# Fitting a nanobody to a RelE/StbE toxin

The target is an mRNA interferase toxin of the RelE/StbE family, from a type II toxin-antitoxin system in the DPANN group of archaea. The site spans several strands, neighbouring loops and the edge of a helix. The binder is a nanobody, with recognition loops CDR1, CDR2 and CDR3.

Target sequence: MYKIILKERALRFFSKLDKLPQKIIGKKIEKLKDNPRLGKPLTGPFSGLWSLRIEKYRCIYAINDNELIVVVIEIGHRKNIY

Starting nanobody: QVQLQESGGGLVQPGGSLRLSCAASGRTLSFAPMSWFRQAPGKEREFVATASWNGRSAFYADSVQGRFTVSRDNAKNTVYLQMNSLKPEDTAVYYCAIPESVLRRGEYDYWGQGTQVTVSS

In silico complex, binder last:
């Protein structure tokens, strides 16, 4: 239902990953097509954005319900070591 | 890279108003909040206000709540701070800031040079 768009920073991170992490992250992100609210909404200064946990990774995205688009803004490692 | 330029500061009497602007240029992050901070002489830099990435939400320090209004015009990559009912305690250099990344909370990587606001009787 929703289309997925990866912005440049997210695409760059995704493209540099080994094959297995790419498959895992790709599979989880694909679930946003049917359930864009699968992640957790952010509060405070980042209100209006969403966070999706993917093992040791995190995906920050925005939802455009009018255009039925999920925009993946950034993908990176979750809070690393703490 | 991103450059931030504040403007609109000046000298004003207590109870007066000023409107600050901050224009972002260069490669700016879509979906980043734009925030205002201030620093008075001898004090730490403190948070003032932030506009969320889409401009639909605003957050304020308690000391300015009800007197200041933050807004943004995303077509111009500009954030504004309307300051009303100014007090001598509002005297400071005002900075705008944006983060480099939306993955790290509370970190602002790009800062303007600041604009002076002086509230003096």
């Amino acid at each position: 239902m929703y289309k997925i768009i990866l912005k440049e920073r997210a695409l760059r991170f995704f493209s540099k990953l080994d094959k297995l992490p790419q498959k895992i992250i790709g599979k989880k992100i694909e679930k946003l097509k049917d359930n864009p609210r699968l992640g957790k909404p952010l509060t405070g200064p980042f209100s209006g954005l969403w966070s999706l946990r993917i093992e040791k990774y995190r995906c920050i995205y925005a939802i455009n319900d009018n255009e039925l688009i999920v925009v993946v803004i950034e993908i990176g490692h979750r809070k690393n070591i703490y | 890279q991103v450059q931030l330029q504040e403007s609109g500061g000046g000298l004003v009497q207590p109870g007066g108003s000023l409107r600050l602007s901050c224009a972002a240029s260069g490669r700016t992050l879509s979906f980043a909040p734009m925030s205002w901070f201030r620093q008075a002489p001898g004090k730490e830099r403190e948070f003032v206000a932030t506009a969320s990435w889409n401009g639909r939400s605003a957050f304020y320090a308690d000391s300015v709540q009800g007197r200041f209004t933050v807004s943004r015009d995303n077509a111009k990559n500009t954030v504004y701070l309307q300051m009303n009912s100014l007090k001598p305690e509002d005297t400071a250099v005002y900075y705008c800031a944006i983060p480099e990344s939306v993955l790290r909370r509370g970190e602002y990587d790009y800062w303007g040079q600041g604009t002076q606001v002086t509230v003096s009787s």

Numbering is sequential along each chain, with no antibody scheme applied. All structures, and all verdicts on whether binding rises, falls or holds, are computed rather than measured.

Each round makes substitutions in the parent, the best design so far. Substituted residues always belong to the binder, and the partners they touch belong to the target.

## CDR3 and its neighbours

Problem 1: CDR3's L103 packs against the target's I60 and E74. Does L103F damage the interface?

Solution: No, binding likely holds. The ring additionally reaches target R58, I75, G76, H77 and I81, but this wider footprint brings no predicted advantage, and the parent stays.

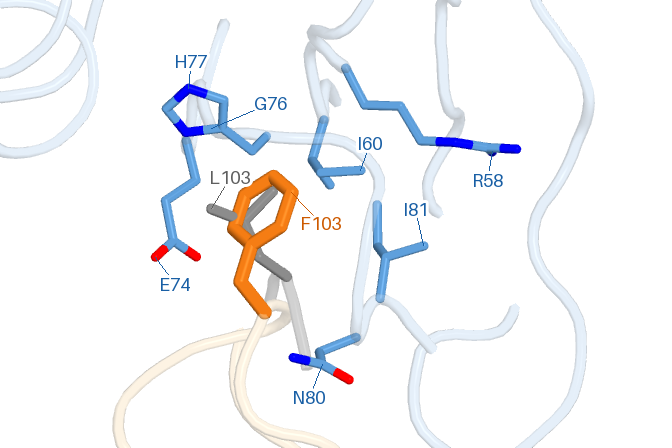
L103F near target R58, I60 and E74, with the old side chain gray, the new one orange and target residues blue. In every panel, a dashed line is a polar contact in that particular model; the text follows the consensus of the predictions, so the two can differ.

Problem 2: T50 in CDR2 rests on target P45, L103 on I60 and E74, and CDR3's R105 grazes F46. Does T50Y + L103A + R105K make a better or a worse binder?

Solution: A worse one, by prediction, with no reliable binding pose. Tyrosine may crowd the proline, or alanine may leave a gap, but their effects cannot be separated.

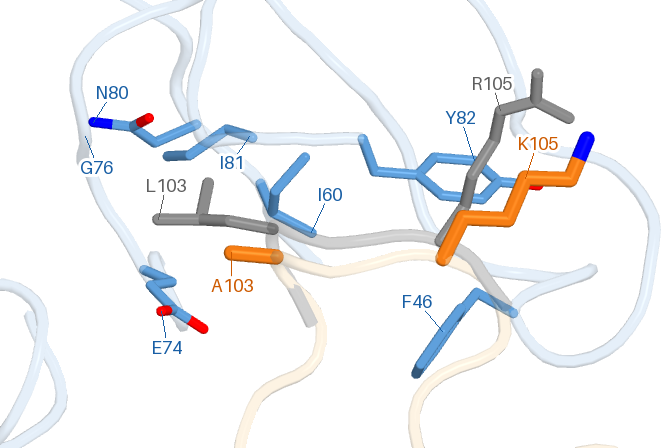
L103A and R105K with target F46, I60, E74 and Y82.

Problem 3: CDR1's F31 lies against target K7, L49, A62, V71 and I73, while L103 meets I60 and E74. Is F31R + L103T a gain or a loss?

Solution: A large predicted loss, and the model cannot place the binder confidently. Both substitutions bring polar groups to largely hydrophobic surfaces, so either could be responsible.

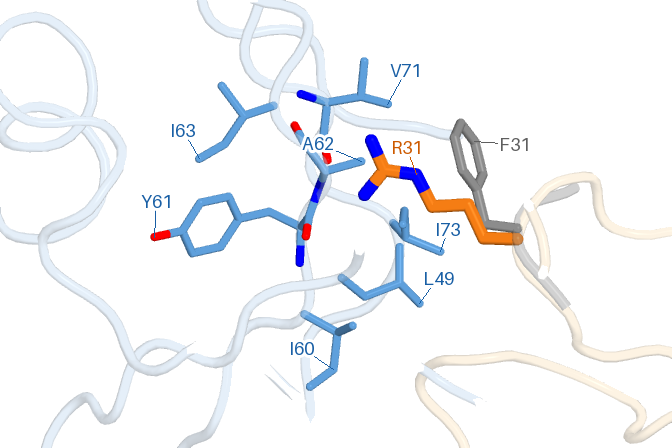
F31R, laid onto the earlier design's pose, near target L49, A62, V71 and I73.

## The edges of the interface

Problem 4: CDR2's F59 covers target G44 and S47, and CDR3's S101 hydrogen-bonds to E74. Does F59Y + S101F bind more tightly or more loosely?

Solution: Neither; predicted binding is about the same, so the parent stays. Y59 adds target P45, while F101 trades the hydrogen bond for packing on R9 and E74. The serine's bond appears replaceable.

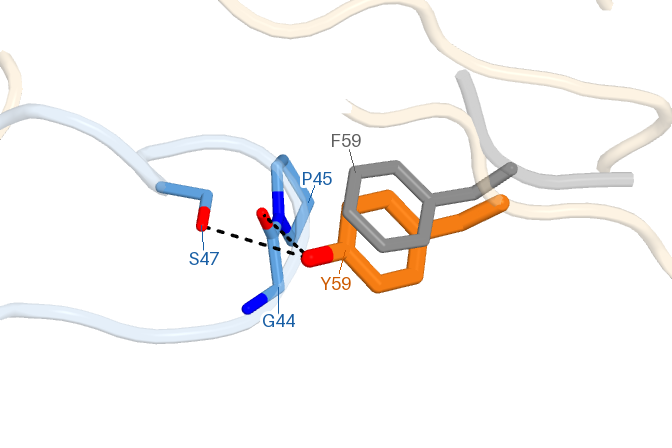
F59Y beside target G44, P45 and S47.

Problem 5: Neither S30 in CDR1 nor A58 in CDR2 touches the target consistently. Does S30R + A58T harm the interface?

Solution: No, binding is expected to hold. The new residues also lack steady partners, which probably explains the indifference. Neither is kept.

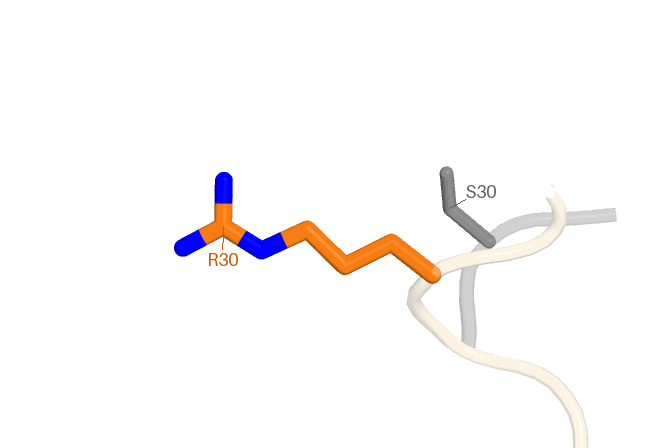
S30R, with no target residue close enough to draw.

Problem 6: F59 sits on target G44 and S47, and R105 brushes F46. Is the binder better or worse with F59V + R105K?

Solution: Neither; it stays comparable in the model, and the parent is unchanged. V59 retains only target G44, while K105 finds Y82. A small loss and a small gain may cancel.

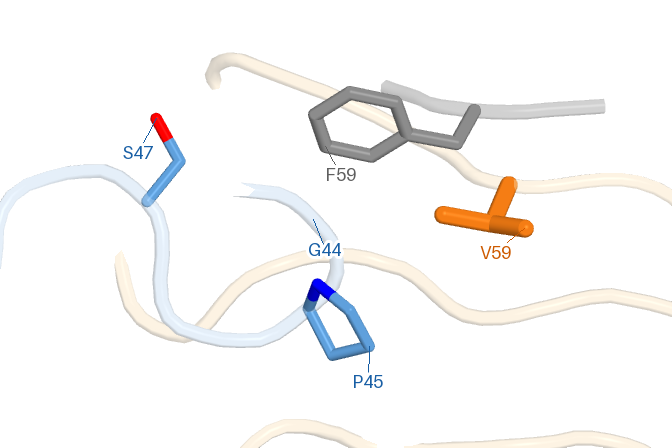
F59V beside target G44, P45 and S47.

Problem 7: CDR1's L29 skims target R9, and F31 covers the patch around V71 and I73. CDR3's E100 meets R9 through a salt bridge and a backbone hydrogen bond. Would L29S + F31R + E100Q be a gain or a loss?

Solution: A predicted loss, without a trustworthy pose. Arginine at 31 is again a suspect, though glutamine also removes the charge needed for the salt bridge, and serine could loosen CDR1.

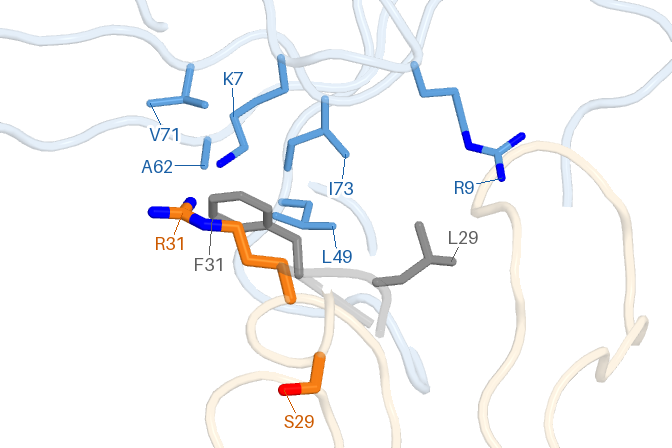
F31R and L29S near target K7, R9, L49, V71 and I73.

## CDR2 and the hydrophobic patch

Problem 8: T50 packs against target P45. Does T50S bind more tightly or more loosely than the parent?

Solution: More tightly, by prediction, and it becomes the parent. Serine still touches P45, while the binder's W53 leaves target A62. The contacts offer no clear explanation, but dropping a methyl group may let the proline sit more comfortably.

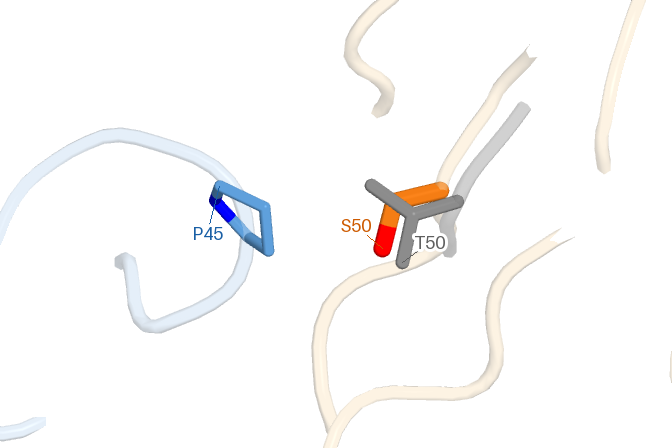
T50S next to target P45.

Problem 9: CDR2's S57 only just reaches target S47. Does S57L damage the interface?

Solution: Yes, binding likely suffers. Leucine packs on target S47, but the binder's F31 loses target L49. Extra bulk against this small polar residue may nudge the binder out of its preferred position.

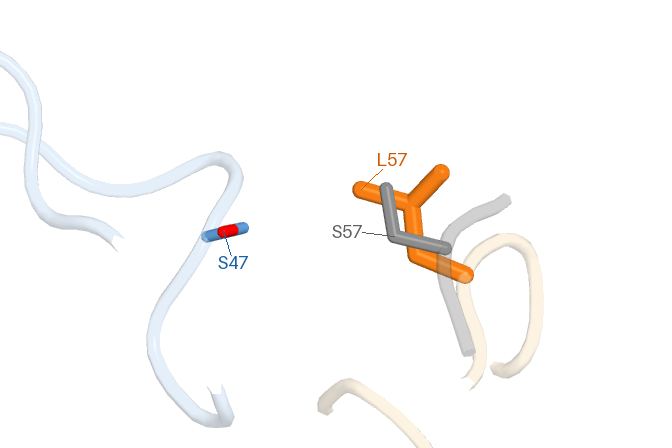
S57L next to target S47.

Problem 10: F31 now covers target L49, A62, V71 and I73. Does F31M give a better or a worse binder?

Solution: A worse one, the model says. Methionine holds only V71 and I73, although the binder's W53 regains target A62. Hydrophobicity alone seems insufficient: a flat ring probably covers this patch better than a flexible chain.

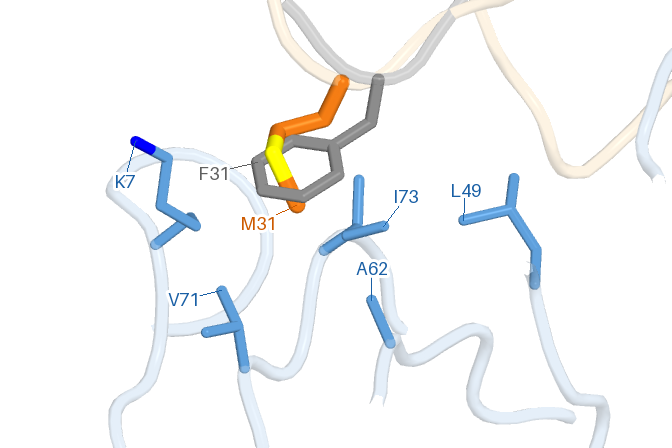
F31M among target K7, L49, A62, V71 and I73.

Problem 11: F31 sits on that same patch. In CDR3, V102 packs on target F46, L49, I60 and E74, with a backbone hydrogen bond to E74, and G106 grazes F46. Is F31Y + V102M + G106D a gain or a loss?

Solution: A predicted gain, and all three carry forward. Y31 preserves the ring's contacts, M102 keeps all but the packing on E74, and D106 has no steady partner. The binder's W53 gains a hydrogen bond to target G48's backbone. The new side chains at 31 and 102 suit nonpolar surroundings, but no substitution can claim the credit alone.

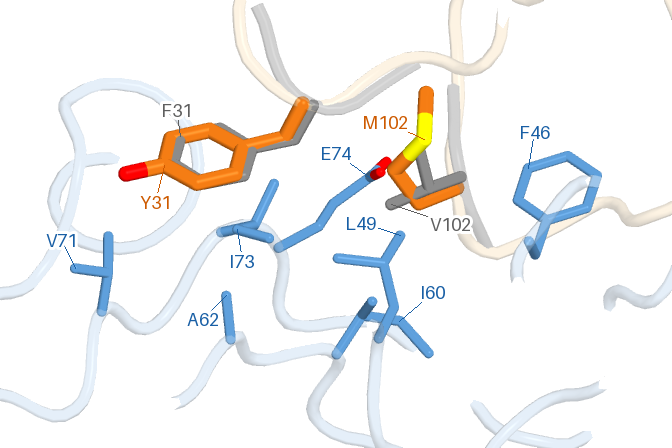
V102M and F31Y with target F46, L49, I60, V71, I73 and E74.

## CDR3 along the strands and helix

Problem 12: S57 lightly touches target S47, and L103 now lies against R58, I60, E74 and G76. Does S57L + L103M tighten or loosen binding?

Solution: It loosens predicted binding greatly. M103 keeps the same partners, L57 presses on target S47, and the binder's R105 gains a hydrogen bond to target T43. S57L is suspect because it hurts on its own, but the contacts do not explain so large a drop.

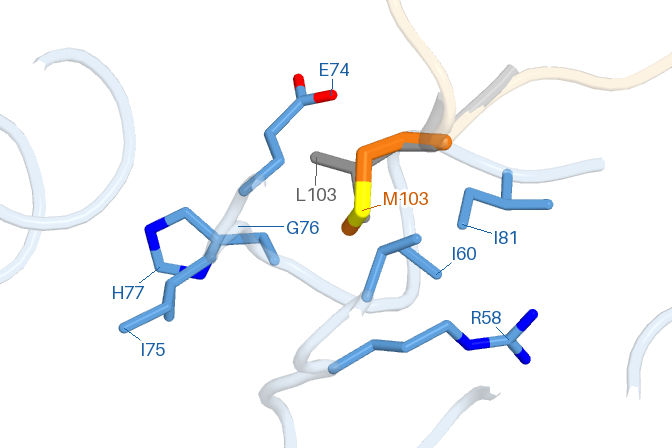
L103M among target R58, I60, E74 and G76.

Problem 13: E100 has a salt bridge and a backbone hydrogen bond to target R9. Does E100D harm the interface?

Solution: No, binding likely holds, and the parent stays. Aspartate preserves both interactions, so the shorter acid apparently reaches well enough.

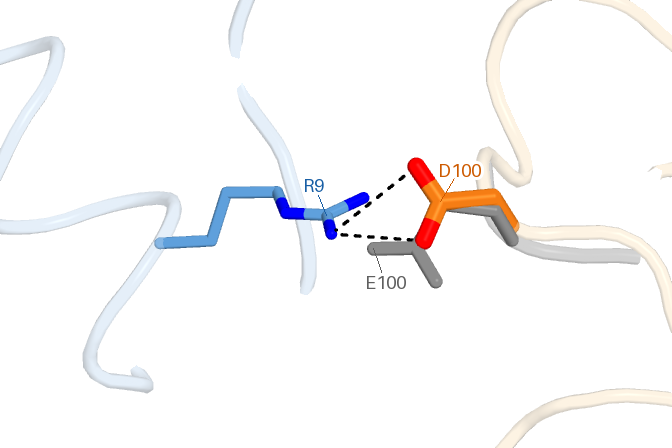
E100D beside target R9.

Problem 14: L103 contacts target R58, I60, E74 and G76, while CDR3's E107 brushes Y82. Is L103M + E107M a better or a worse binder?

Solution: A better one in the model, and the new parent. M103 keeps those partners and M107 grazes target F46. Elsewhere, the binder's S50 gains a hydrogen bond to target P45's backbone, Y108 meets target F46, and W53 shifts from target L49 to N64. Some contacts go, including E100's backbone bond to target R9. The benefit may come from this resettling, with neither methionine tested alone.

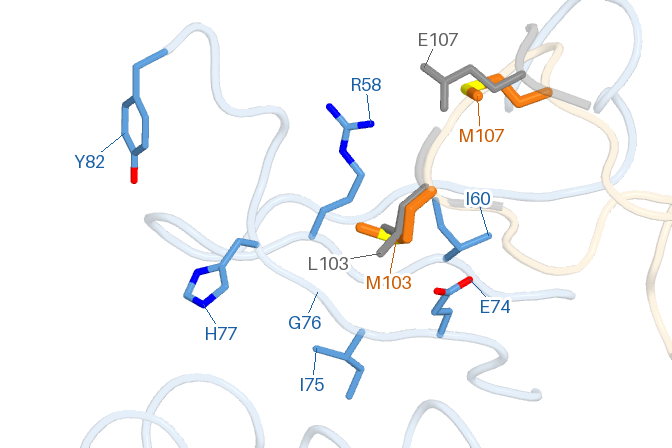
L103M and E107M with target R58, I60, E74, G76 and Y82.

## The target's proline loop and adjoining sheet

Problem 15: F59 now rests on target G44 and P45. Would F59M be a gain or a loss?

Solution: A predicted loss. Methionine touches the same residues, but target P45 loses both the hydrogen bond from S50 and its contact with the binder's framework residue F47. Shape may matter for seating this loop, although the earlier tolerance of valine, alongside R105K, argues against a strict need for a ring.

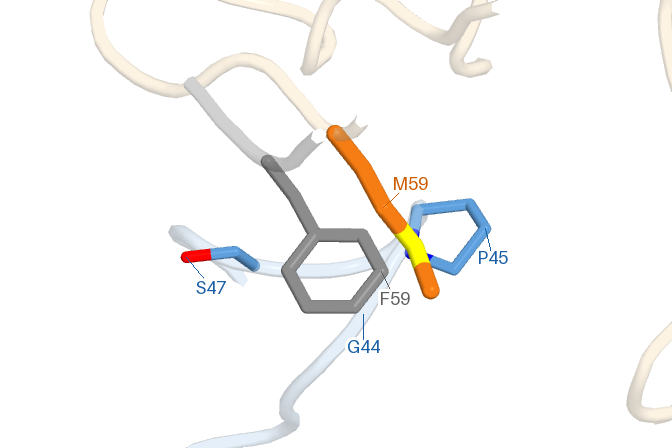
F59M beside target G44, P45 and S47.

Problem 16: Y31 covers target A62, V71 and I73, and CDR2's S52 skims S47 and G48. M102 packs on L49 and I60 and forms a backbone bond with E74. Does Y31E + S52H + M102R bind more tightly or more loosely?

Solution: Far more loosely, by prediction, with no dependable pose. Charges at 31 and 102 would be costly to bury against hydrophobic residues, and histidine may add crowding. Their individual shares are unknown.

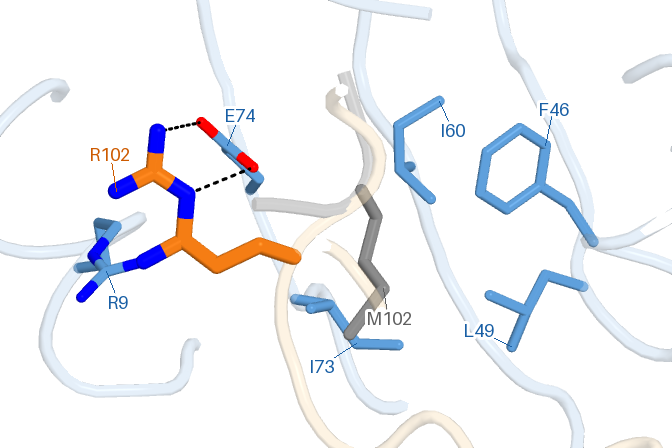
M102R among target F46, L49, I60, I73 and E74.

Problem 17: S50 packs on target P45 and hydrogen-bonds to its backbone. Does S50L damage the interface?

Solution: Yes, binding likely suffers badly. Leucine still touches the proline but cannot make the side-chain bond, and the binder's F47 and F59 both lose contact with it. A bulky residue probably wedges the surfaces apart.

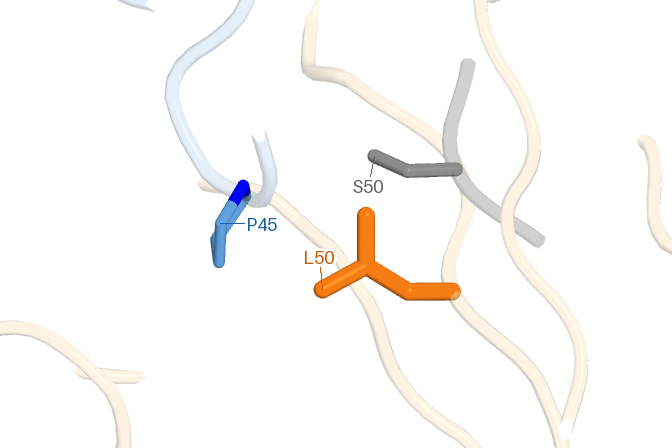
S50L next to target P45.

Problem 18: S50 bonds to target P45, M102 meets L49, I60 and E74, and M103 meets R58, I60, E74 and G76. Does S50T + M102V + M103L make a better or a worse binder?

Solution: A much worse one in the model. With these starting residues restored, T50 lacks the hydrogen bond, and L103 loses target R58 and I60 while gaining I75. V102 adds target F46. The result fits the earlier preference for serine at 50, though losing the methionines may contribute.

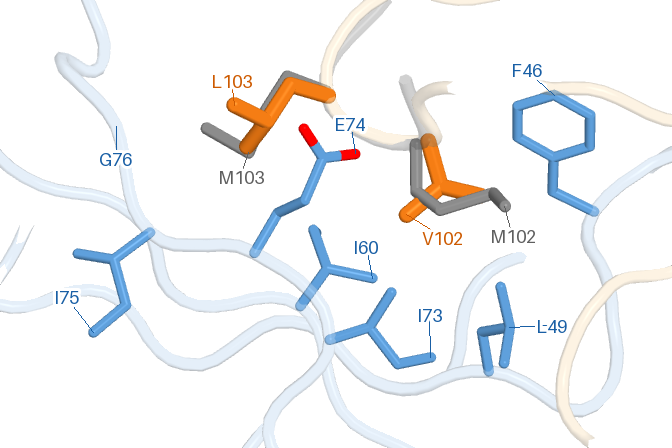
M103L and M102V with target F46, L49, I60, E74, I75 and G76.

Problem 19: S101 hydrogen-bonds to target E74. Is S101K a gain or a loss?

Solution: A predicted gain, and it is kept. Lysine only grazes target R9 and E74, and the binder's E100 loses its salt bridge. Meanwhile, the binder's S30 makes a backbone hydrogen bond with target K7, Y31 hydrogen-bonds to target N64, and M102 regains target F46. Lysine's own contacts do not explain the gain, which may reflect better seating overall.

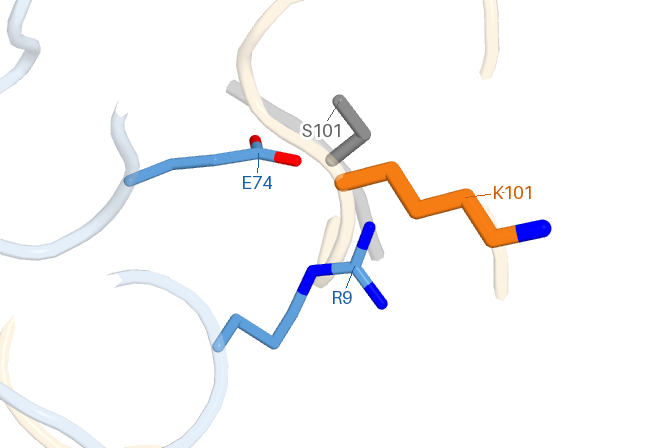
S101K near target R9 and E74.

## What this target wants

The best design comes from round 19 and carries F31Y + T50S + S101K + V102M + L103M + G106D + E107M. It is predicted to bind far better than the starting nanobody, with a confidently modelled interface.

Final nanobody: QVQLQESGGGLVQPGGSLRLSCAASGRTLSYAPMSWFRQAPGKEREFVASASWNGRSAFYADSVQGRFTVSRDNAKNTVYLQMNSLKPEDTAVYYCAIPEKMMRRDMYDYWGQGTQVTVSS

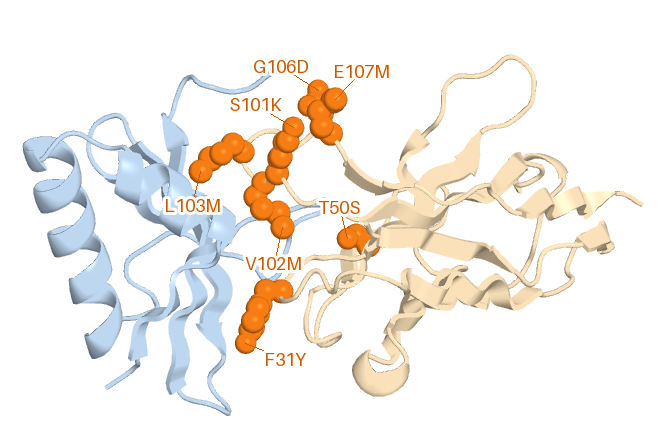
The final complex, with the target pale blue, the binder pale orange and side chains that differ from the start as orange spheres.

The predictions favor an aromatic ring at binder position 31, over target A62, V71 and I73, where tyrosine can also bond to N64. They favor hydrophobic side chains at 102 and 103, with backbones that hydrogen-bond to target E74. Methionine serves at both, though each arrives with other substitutions. Position 102 covers target F46, L49, I60 and I73, while 103 stretches from R58 and I60 to G76.

Around target P45, they favor a small serine at 50, supported by the binder's F47 and F59. The binder's P33, P99 and Y108 pack on target F46, and W53 links target G48, A62 and N64. Lysine is favored at 101, and the salt bridge to target R9 appears dispensable.

The predictions argue against bulk at 50, leucine at 57, and methionine at 31 or 59. Charge at 31 or 102 is also best avoided, although that evidence comes only from combined substitutions.